Shaping a minibinder against a Hyphomicrobiales transposase

Near the end of the target chain sat an arginine, offering a binder both a long stem to lean on and a positive tip to pair with. Nearby lay a patch of valines on beta strands, edged by polar loops. The target was a transposase from Hyphomicrobiales, or possibly one domain of it. All structures and binding outcomes here were predicted by computer, and none was measured in an experiment.

The target sequence: MSVDAGPRTVGAEYAIEYLQEHPEAGLCCEDRRCWITPNANETDRQALLLEAIEAERLKDDPRLRLVSGIAHAGRSLWVVRRMT

The starting binder, 64 residues long: LSLMEMRRIVRRAVREAGEEYGAKEMSNAQVLLTLHENGYDFDVDDPDFKAALKSAMDAYKAAN

A model of the two together, with the target as the first chain:
Amino acid sequence: MSVDAGPRTVGAEYAIEYLQEHPEAGLCCEDRRCWITPNANETDRQALLLEAIEAERLKDDPRLRLVSGIAHAGRSLWVVRRMT
Amino acid sequence: LSLMEMRRIVRRAVREAGEEYGAKEMSNAQVLLTLHENGYDFDVDDPDFKAALKSAMDAYKAAN
């Protein structure tokens, strides 16, 4: 199996579509870095990366919800809200 | 909160999420959302929390 080349950097539109297609995933932000985790509680796994400006767009998106308040430690975790 | 209290809160949130979304469809993200809605924002990087969540999820899915 080939060694991966590292995670891709994607835009906000791709990221929200990814999160909607993978509801188990999350958006983790620390300092000025943001990444998508393949499973929300696996915050150290970086499936996709986002540039800071794109991550700011996602933080304002009403489809996401902050679910871990580690703000004083500089890390946040966001998941897609699910409609019933 | 003590470890025992956290385990109980997580188990309750797993049951609530499982009843809302179904055991097969329920994910950790939905349980985290349920915990947040119940007023709890546990540190997801805390190994005790990770263990509590995994244990509660495995038990719920095995029973349902």

At the start, the binder's second helix laid Ala29, Leu32, Leu33 and His36 across the patch formed by the target's Val67 and Val79. The binder's Tyr21 rested on that arginine, Arg82, and its Asn28 hydrogen-bonded to target Asn41. In the loop after the second helix, Val44 touched target Leu77 and Asp45 paired with target Arg75. A script chose the replacements, making each variant from the best design so far.

The first variant, with valine in place of His36 and aspartate in place of Glu37, came out ahead in the prediction. Valine kept the histidine's contact with target Arg65 and Val67 but gave up its hydrogen bond to the backbone of target Leu66. The shorter acid formed a salt bridge with Arg65, which glutamate had only grazed. That pairing may have outweighed the lost bond, and both replacements were carried forward.

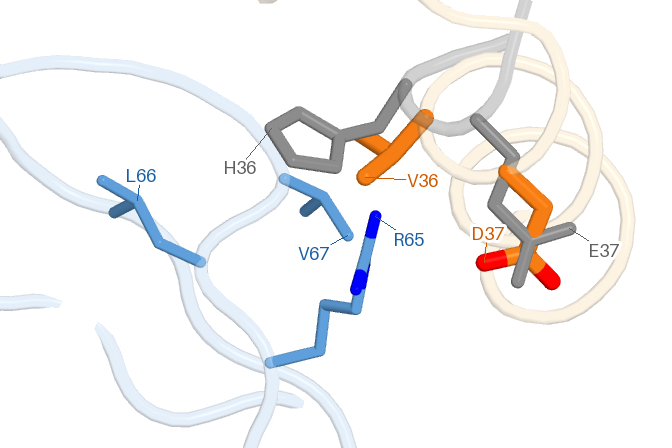
Valine in place of His36 and aspartate in place of Glu37, with old side chains gray, new ones orange, and target Arg65, Leu66 and Val67 blue. Dashes in these pictures mark polar contacts in a single prediction; some don't hold up in repeat predictions, and the text doesn't count them.

Methionine in place of Val36, with leucine in place of Asp43, came out far behind in the prediction. Val36 had rested on target Arg65 and Val67, and the loop residue Asp43 on target His72. The binder could no longer be placed reliably, so there were no new contacts to explain the loss.

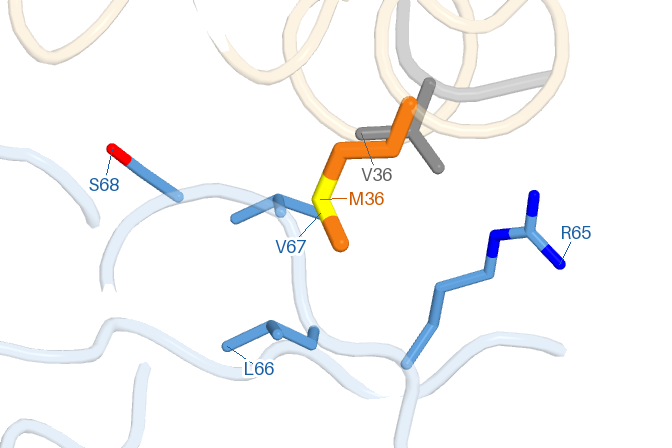
Methionine in place of Val36, overlaid on the earlier pose near target Arg65 and Val67.

The next variant had alanine in place of Glu19, histidine in place of Val36 and asparagine in place of Asp43, and it came out behind. Histidine recovered its bond to the backbone of target Leu66, while Asn43 only brushed target Ile70 and His72. Position 19, in the first helix, made no lasting contact either way. Looser contact with His72 may have mattered; restoring a hydrogen bond was evidently not enough.

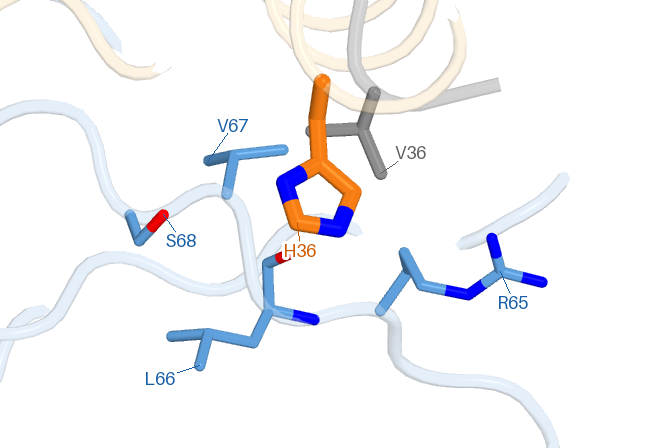
Histidine in place of Val36, beside target Arg65, Leu66 and Val67.

Proline in place of Leu32, tyrosine in place of Leu33 and glutamate in place of Asp41 left the design far behind in the prediction. Both leucines had covered target Val67, with Leu33 also reaching Arg65, Val79 and Arg81, whereas Asp41 hardly met the target. No dependable arrangement emerged. Proline tends to break helices, which made it one plausible cause.

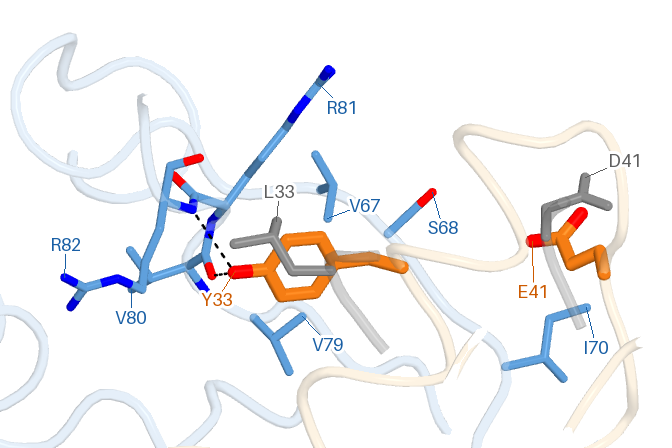
Tyrosine in place of Leu33 and glutamate in place of Asp41, with target Val67, Val79 and Arg81.

With isoleucine in place of Leu32, asparagine in place of Val36 and isoleucine in place of Val44, the variant came out far behind, its position on the target uncertain. Leu32 and Val36 had shared target Val67, and Val44 had nestled against target Asn41, Ser68 and Leu77. Altered shapes, or a polar group on the hydrophobic patch, could have spoiled the fit.

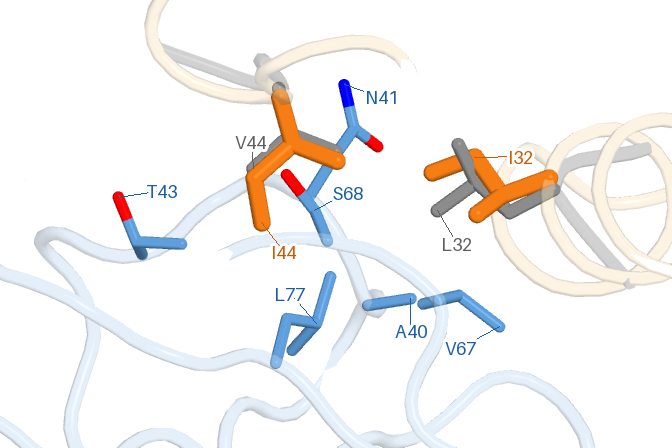
Isoleucines in place of Leu32 and Val44, overlaid on the earlier pose near target Asn41, Val67 and Leu77.

Glutamine in place of Ala29 and phenylalanine in place of Leu33 also came out far behind. The small alanine had sat against target Glu24 and Val79, with Leu33 meeting the same valine one helical turn later. No trustworthy complex was predicted, perhaps because larger side chains held the helix off the strands.

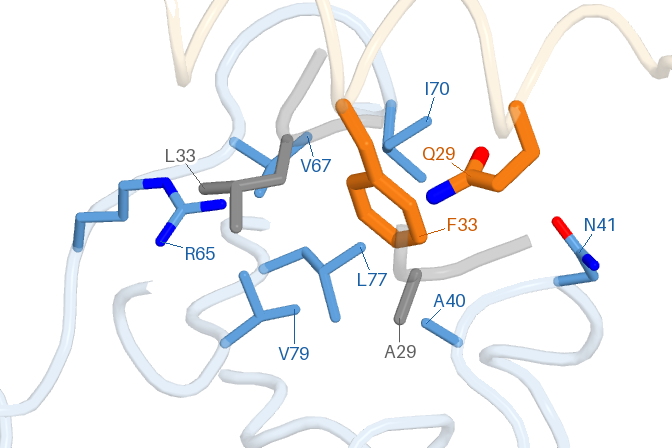
Glutamine in place of Ala29 and phenylalanine in place of Leu33, with target Val67 and Val79.

A variant carrying valine in place of Ala29, aspartate in place of Leu33 and tryptophan in place of Asp41 fell far behind in the prediction and found no clear seat. It put a charge where leucine had covered the target's valines, and added bulk at the other positions. Any of these could have been responsible.

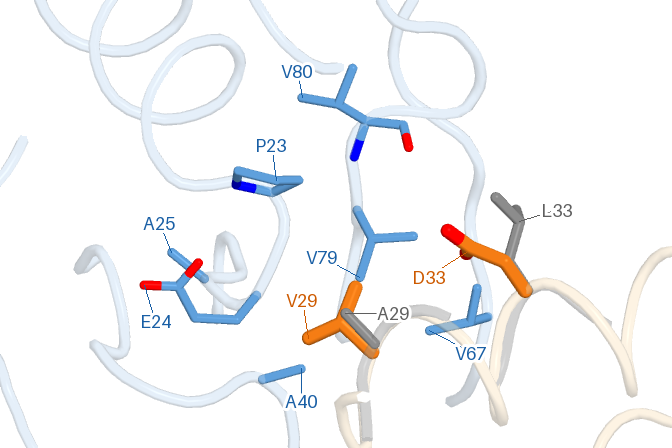
Valine in place of Ala29 and aspartate in place of Leu33, overlaid on the earlier pose near target Glu24, Val67 and Val79.

Leucine in place of both Ala29 and Val36 came out far behind. The old contacts, with target Glu24 and Val79 at one end and Arg65 and Val67 at the other, had no reliable successors. Both positions stayed hydrophobic, which suggested that size or shape was the difficulty.

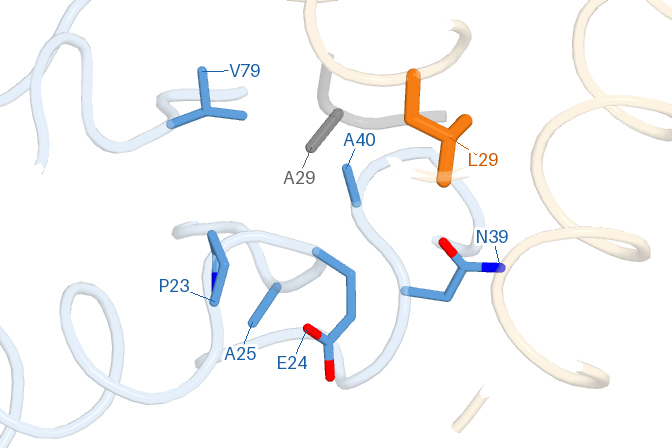
Leucine in place of Ala29, overlaid on the earlier pose near target Glu24 and Val79.

Glutamate in place of Leu33, proline in place of Asp41 and tyrosine in place of Val44 put the design far behind, with no settled complex. The variant removed leucine from the valine patch, constrained the loop and set a large ring where valine had met target Leu77. Their effects could not be separated.

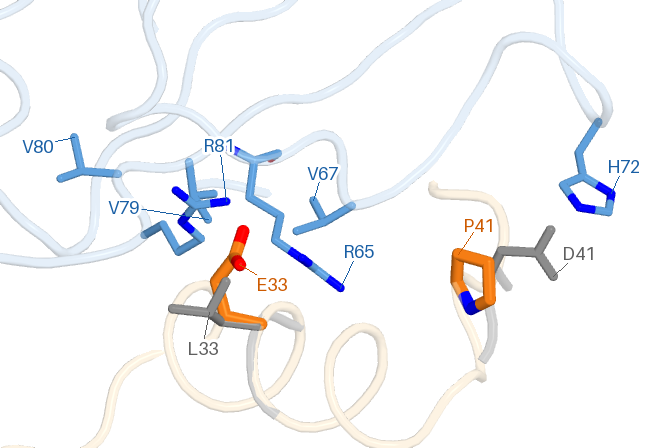
Glutamate in place of Leu33 and proline in place of Asp41, overlaid on the earlier pose near target Val67, His72 and Val79.

Serine in place of Glu25, serine in place of Asn28 and alanine in place of Thr34 came out ahead in the prediction. Early in the second helix, Ser28 kept the asparagine's contact and hydrogen bond with target Asn41 and added a bond to that residue's backbone. A short hydroxyl side chain may have suited this close approach. Positions 25 and 34 had no stable contact before or after, though indirect effects remained possible. This became the best design so far.

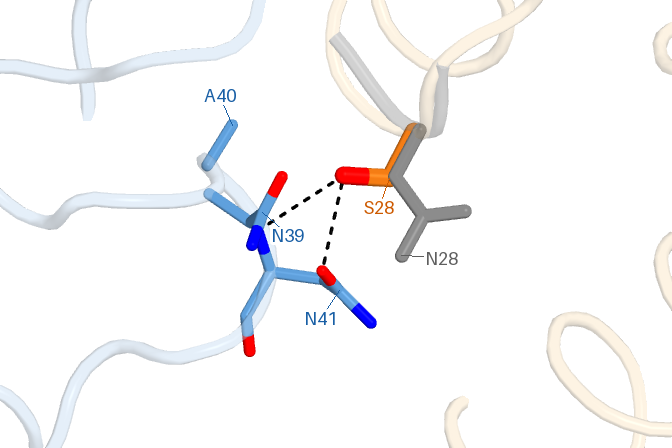
Serine in place of Asn28, beside target Asn39, Ala40 and Asn41.

Serine in place of Asp37, together with threonine in place of Val44, came out far behind. The variant removed the acid paired with target Arg65 and brought a hydroxyl to the spot beside target Leu77. Either could have been costly, but the predicted placement was too uncertain to tell.

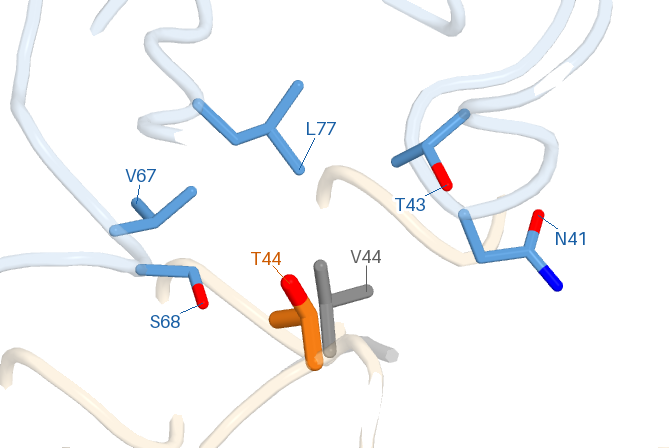
Threonine in place of Val44, overlaid on the earlier pose near target Asn41, Ser68 and Leu77.

With glutamine in place of Ser28, tryptophan in place of Asp41 and glutamine in place of Val44, the design landed far behind and lacked a convincing fit. Ser28 and Val44 had both lain against target Asn41, while Asp41 only skimmed the surface. Longer side chains may have crowded that asparagine.

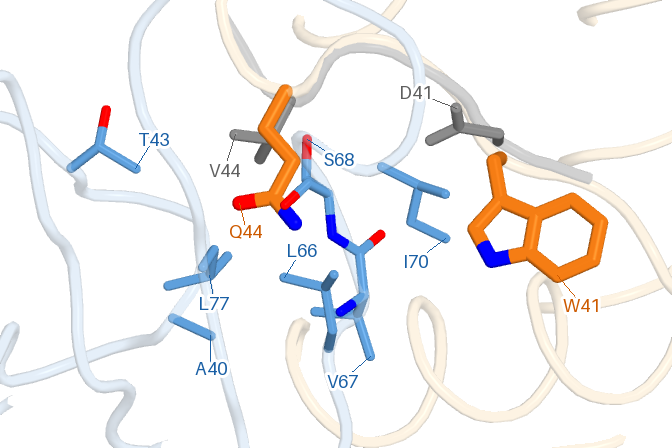
Tryptophan in place of Asp41 and glutamine in place of Val44, overlaid on the earlier pose near target Ser68 and Leu77.

Tryptophan in place of Ala29 and phenylalanine in place of Leu33 came out far behind in the prediction. Both original residues had touched target Val79, and with rings in their place the binder had no dependable position. Crowding was again a reasonable inference.

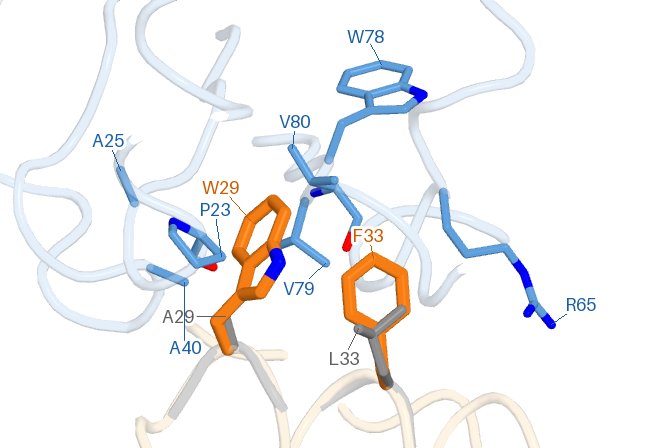
Tryptophan in place of Ala29 and phenylalanine in place of Leu33, overlaid on the earlier pose near target Pro23 and Val79.

Aspartate in place of Ala29, with glutamine in place of Asp37, likewise finished far behind, without a reliable complex. An acid at position 29 might have repelled target Glu24, and neutral glutamine could not keep the salt bridge to target Arg65.

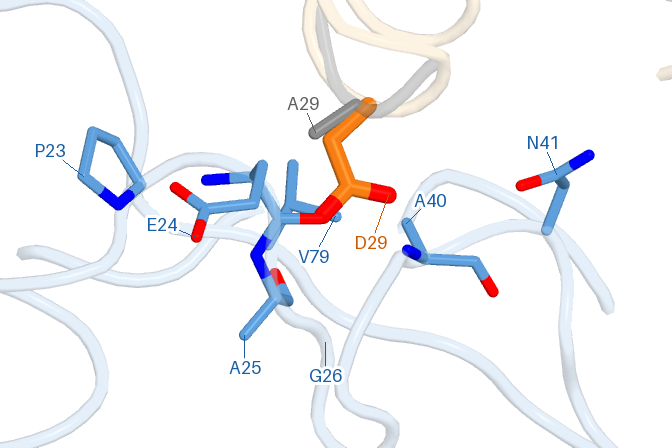
Aspartate in place of Ala29, overlaid on the earlier pose near target Glu24 and Val79.

Aspartate in place of Gln30 and asparagine in place of Asp43 came out ahead in the prediction. Gln30, in the second helix, had made no lasting contact, but Asp30 formed a salt bridge with target Arg82, and the binder's Ser25 gained hydrogen bonds to the same arginine. Asn43 stayed against target His72. Elsewhere, Asp37 switched from target Arg65 to Arg81, and Val36 left target Val67. The network around Arg82 seemed the likeliest source of the gain, and both replacements were kept.

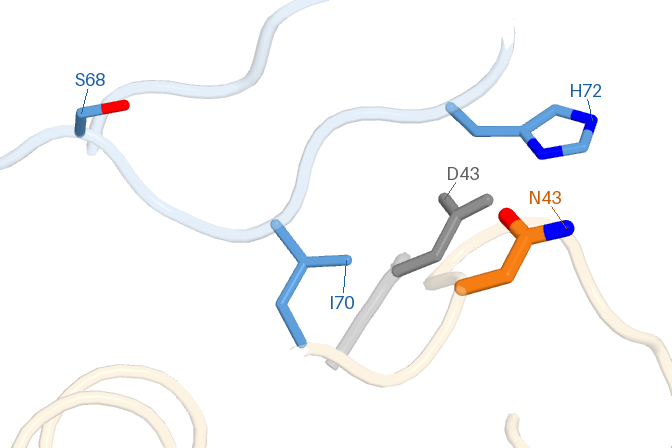
Asparagine in place of Asp43, beside target Ser68, Ile70 and His72.

Histidine in place of Tyr21 and arginine in place of Leu33 sent the design far behind, with its placement in doubt. From the first helix, Tyr21 had bonded to the backbone of target Arg82 and leaned on Arg82 and Thr84. Histidine may have lacked the reach, while the new arginine risked repulsion from target Arg81, which leucine had touched.

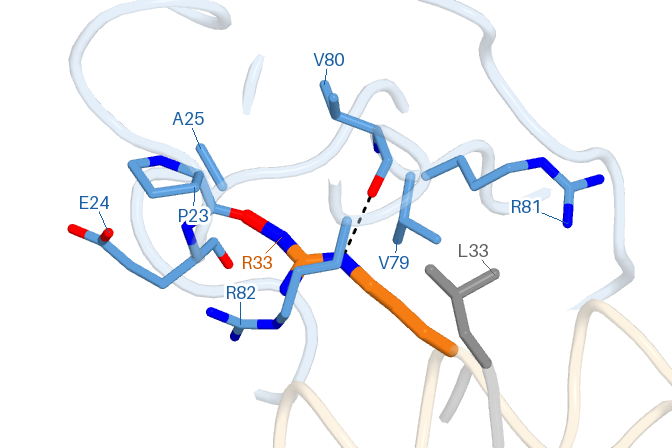
Arginine in place of Leu33, with target Val79, Arg81 and Arg82.

Tyrosine in place of Ser27 and glutamine in place of Asp30 came out far behind. In the loop before the second helix, tyrosine kept the serine's contact with target Glu24 and added Pro23. Gln30, however, only grazed target Pro23 and Arg82, and the salt bridge was gone. Ser25 lost a hydrogen bond to Arg82, and Ala29 and Asn43 lost contacts too. The added packing, including Val36 and Phe42 on target Val67, apparently could not compensate.

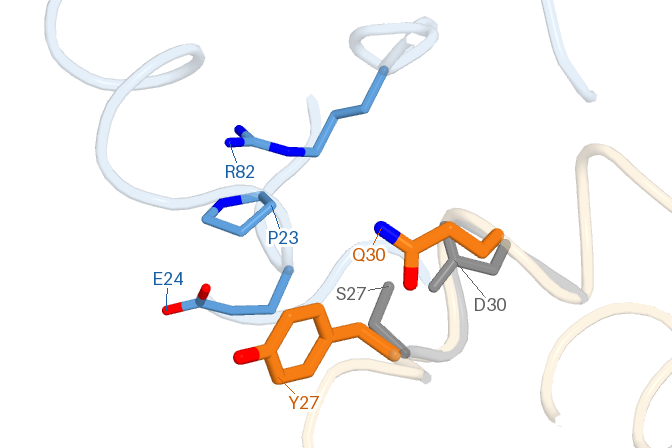
Tyrosine in place of Ser27 and glutamine in place of Asp30, with target Pro23, Glu24 and Arg82.

A variant with glutamate in place of Leu33 and alanine in place of Asp45 came out behind in the prediction. Glu33 still touched target Val79, paired with Arg65 and bonded to the backbone of Arg82, but left Val67 and Arg81. Ala45 merely touched target Arg75, losing the salt bridge there and a hydrogen bond to target Thr43, though it also removed a like charge near target Asp44. Other contacts shifted as well, and the new polar links seemingly did not repay the losses.

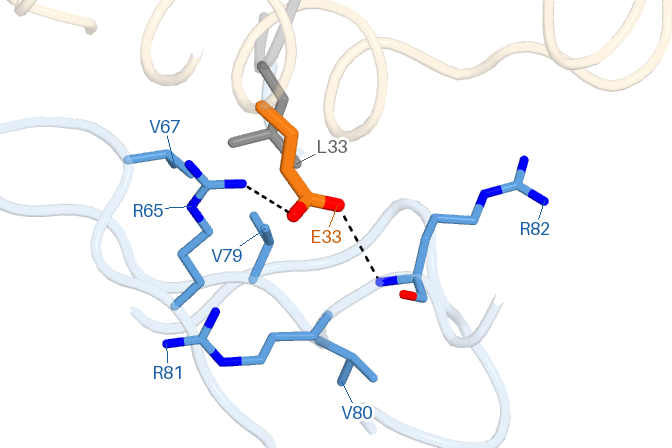
Glutamate in place of Leu33, with target Arg65, Val67, Val79 and Arg82.

Glutamine in place of Met26 and asparagine in place of Asp30 came out far behind, with no credible arrangement. The loop residue Met26 had only brushed target Arg82, whereas Asp30 had paired with it. Asparagine has nearly the shape of aspartate without the charge, so the result pointed to that charge, although position 26 could have contributed.

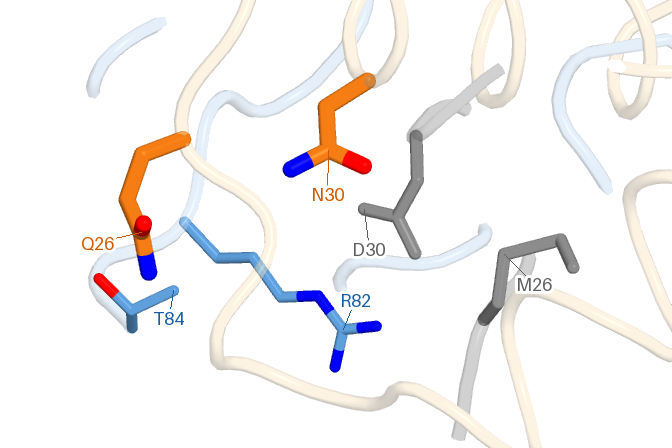
Glutamine in place of Met26 and asparagine in place of Asp30, overlaid on the earlier pose near target Arg82 and Thr84.

The best design overall carried Ser25, Ser28, Asp30, Ala34, Val36, Asp37 and Asn43. It came out far ahead of the start in the prediction, with a confidently modelled interface.

Its sequence: LSLMEMRRIVRRAVREAGEEYGAKSMSSADVLLALVDNGYDFNVDDPDFKAALKSAMDAYKAAN

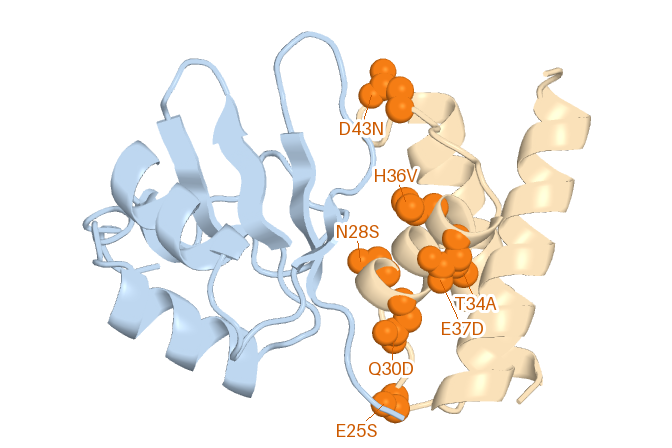
The whole final complex, with the target pale blue, the binder pale orange and side chains that differ from the start as orange spheres.

The predictions favored a compact hydrophobic center: the binder's small Ala29 against target Glu24 and Val79, Leu33 across target Val67 and Val79, and Val44 on target Leu77, with Leu32 and Val36 alongside. Around it they favored acids facing the target's arginines, with Asp30 at Arg82, Asp37 at Arg81 and Asp45 at Arg75. The binder's Tyr21 and Ser25 added hydrogen bonds to Arg82, and its short Ser28 suited target Asn41.

They disfavored variants with more bulk at binder position 29, rings or charges at 33, substitutes for valine at 44, or neutral residues in place of those acids. Because replacements always came in groups, these were patterns across variants, and no single position was tested alone. Together they favored a close-fitting, modestly sized center ringed by well-placed negative charges.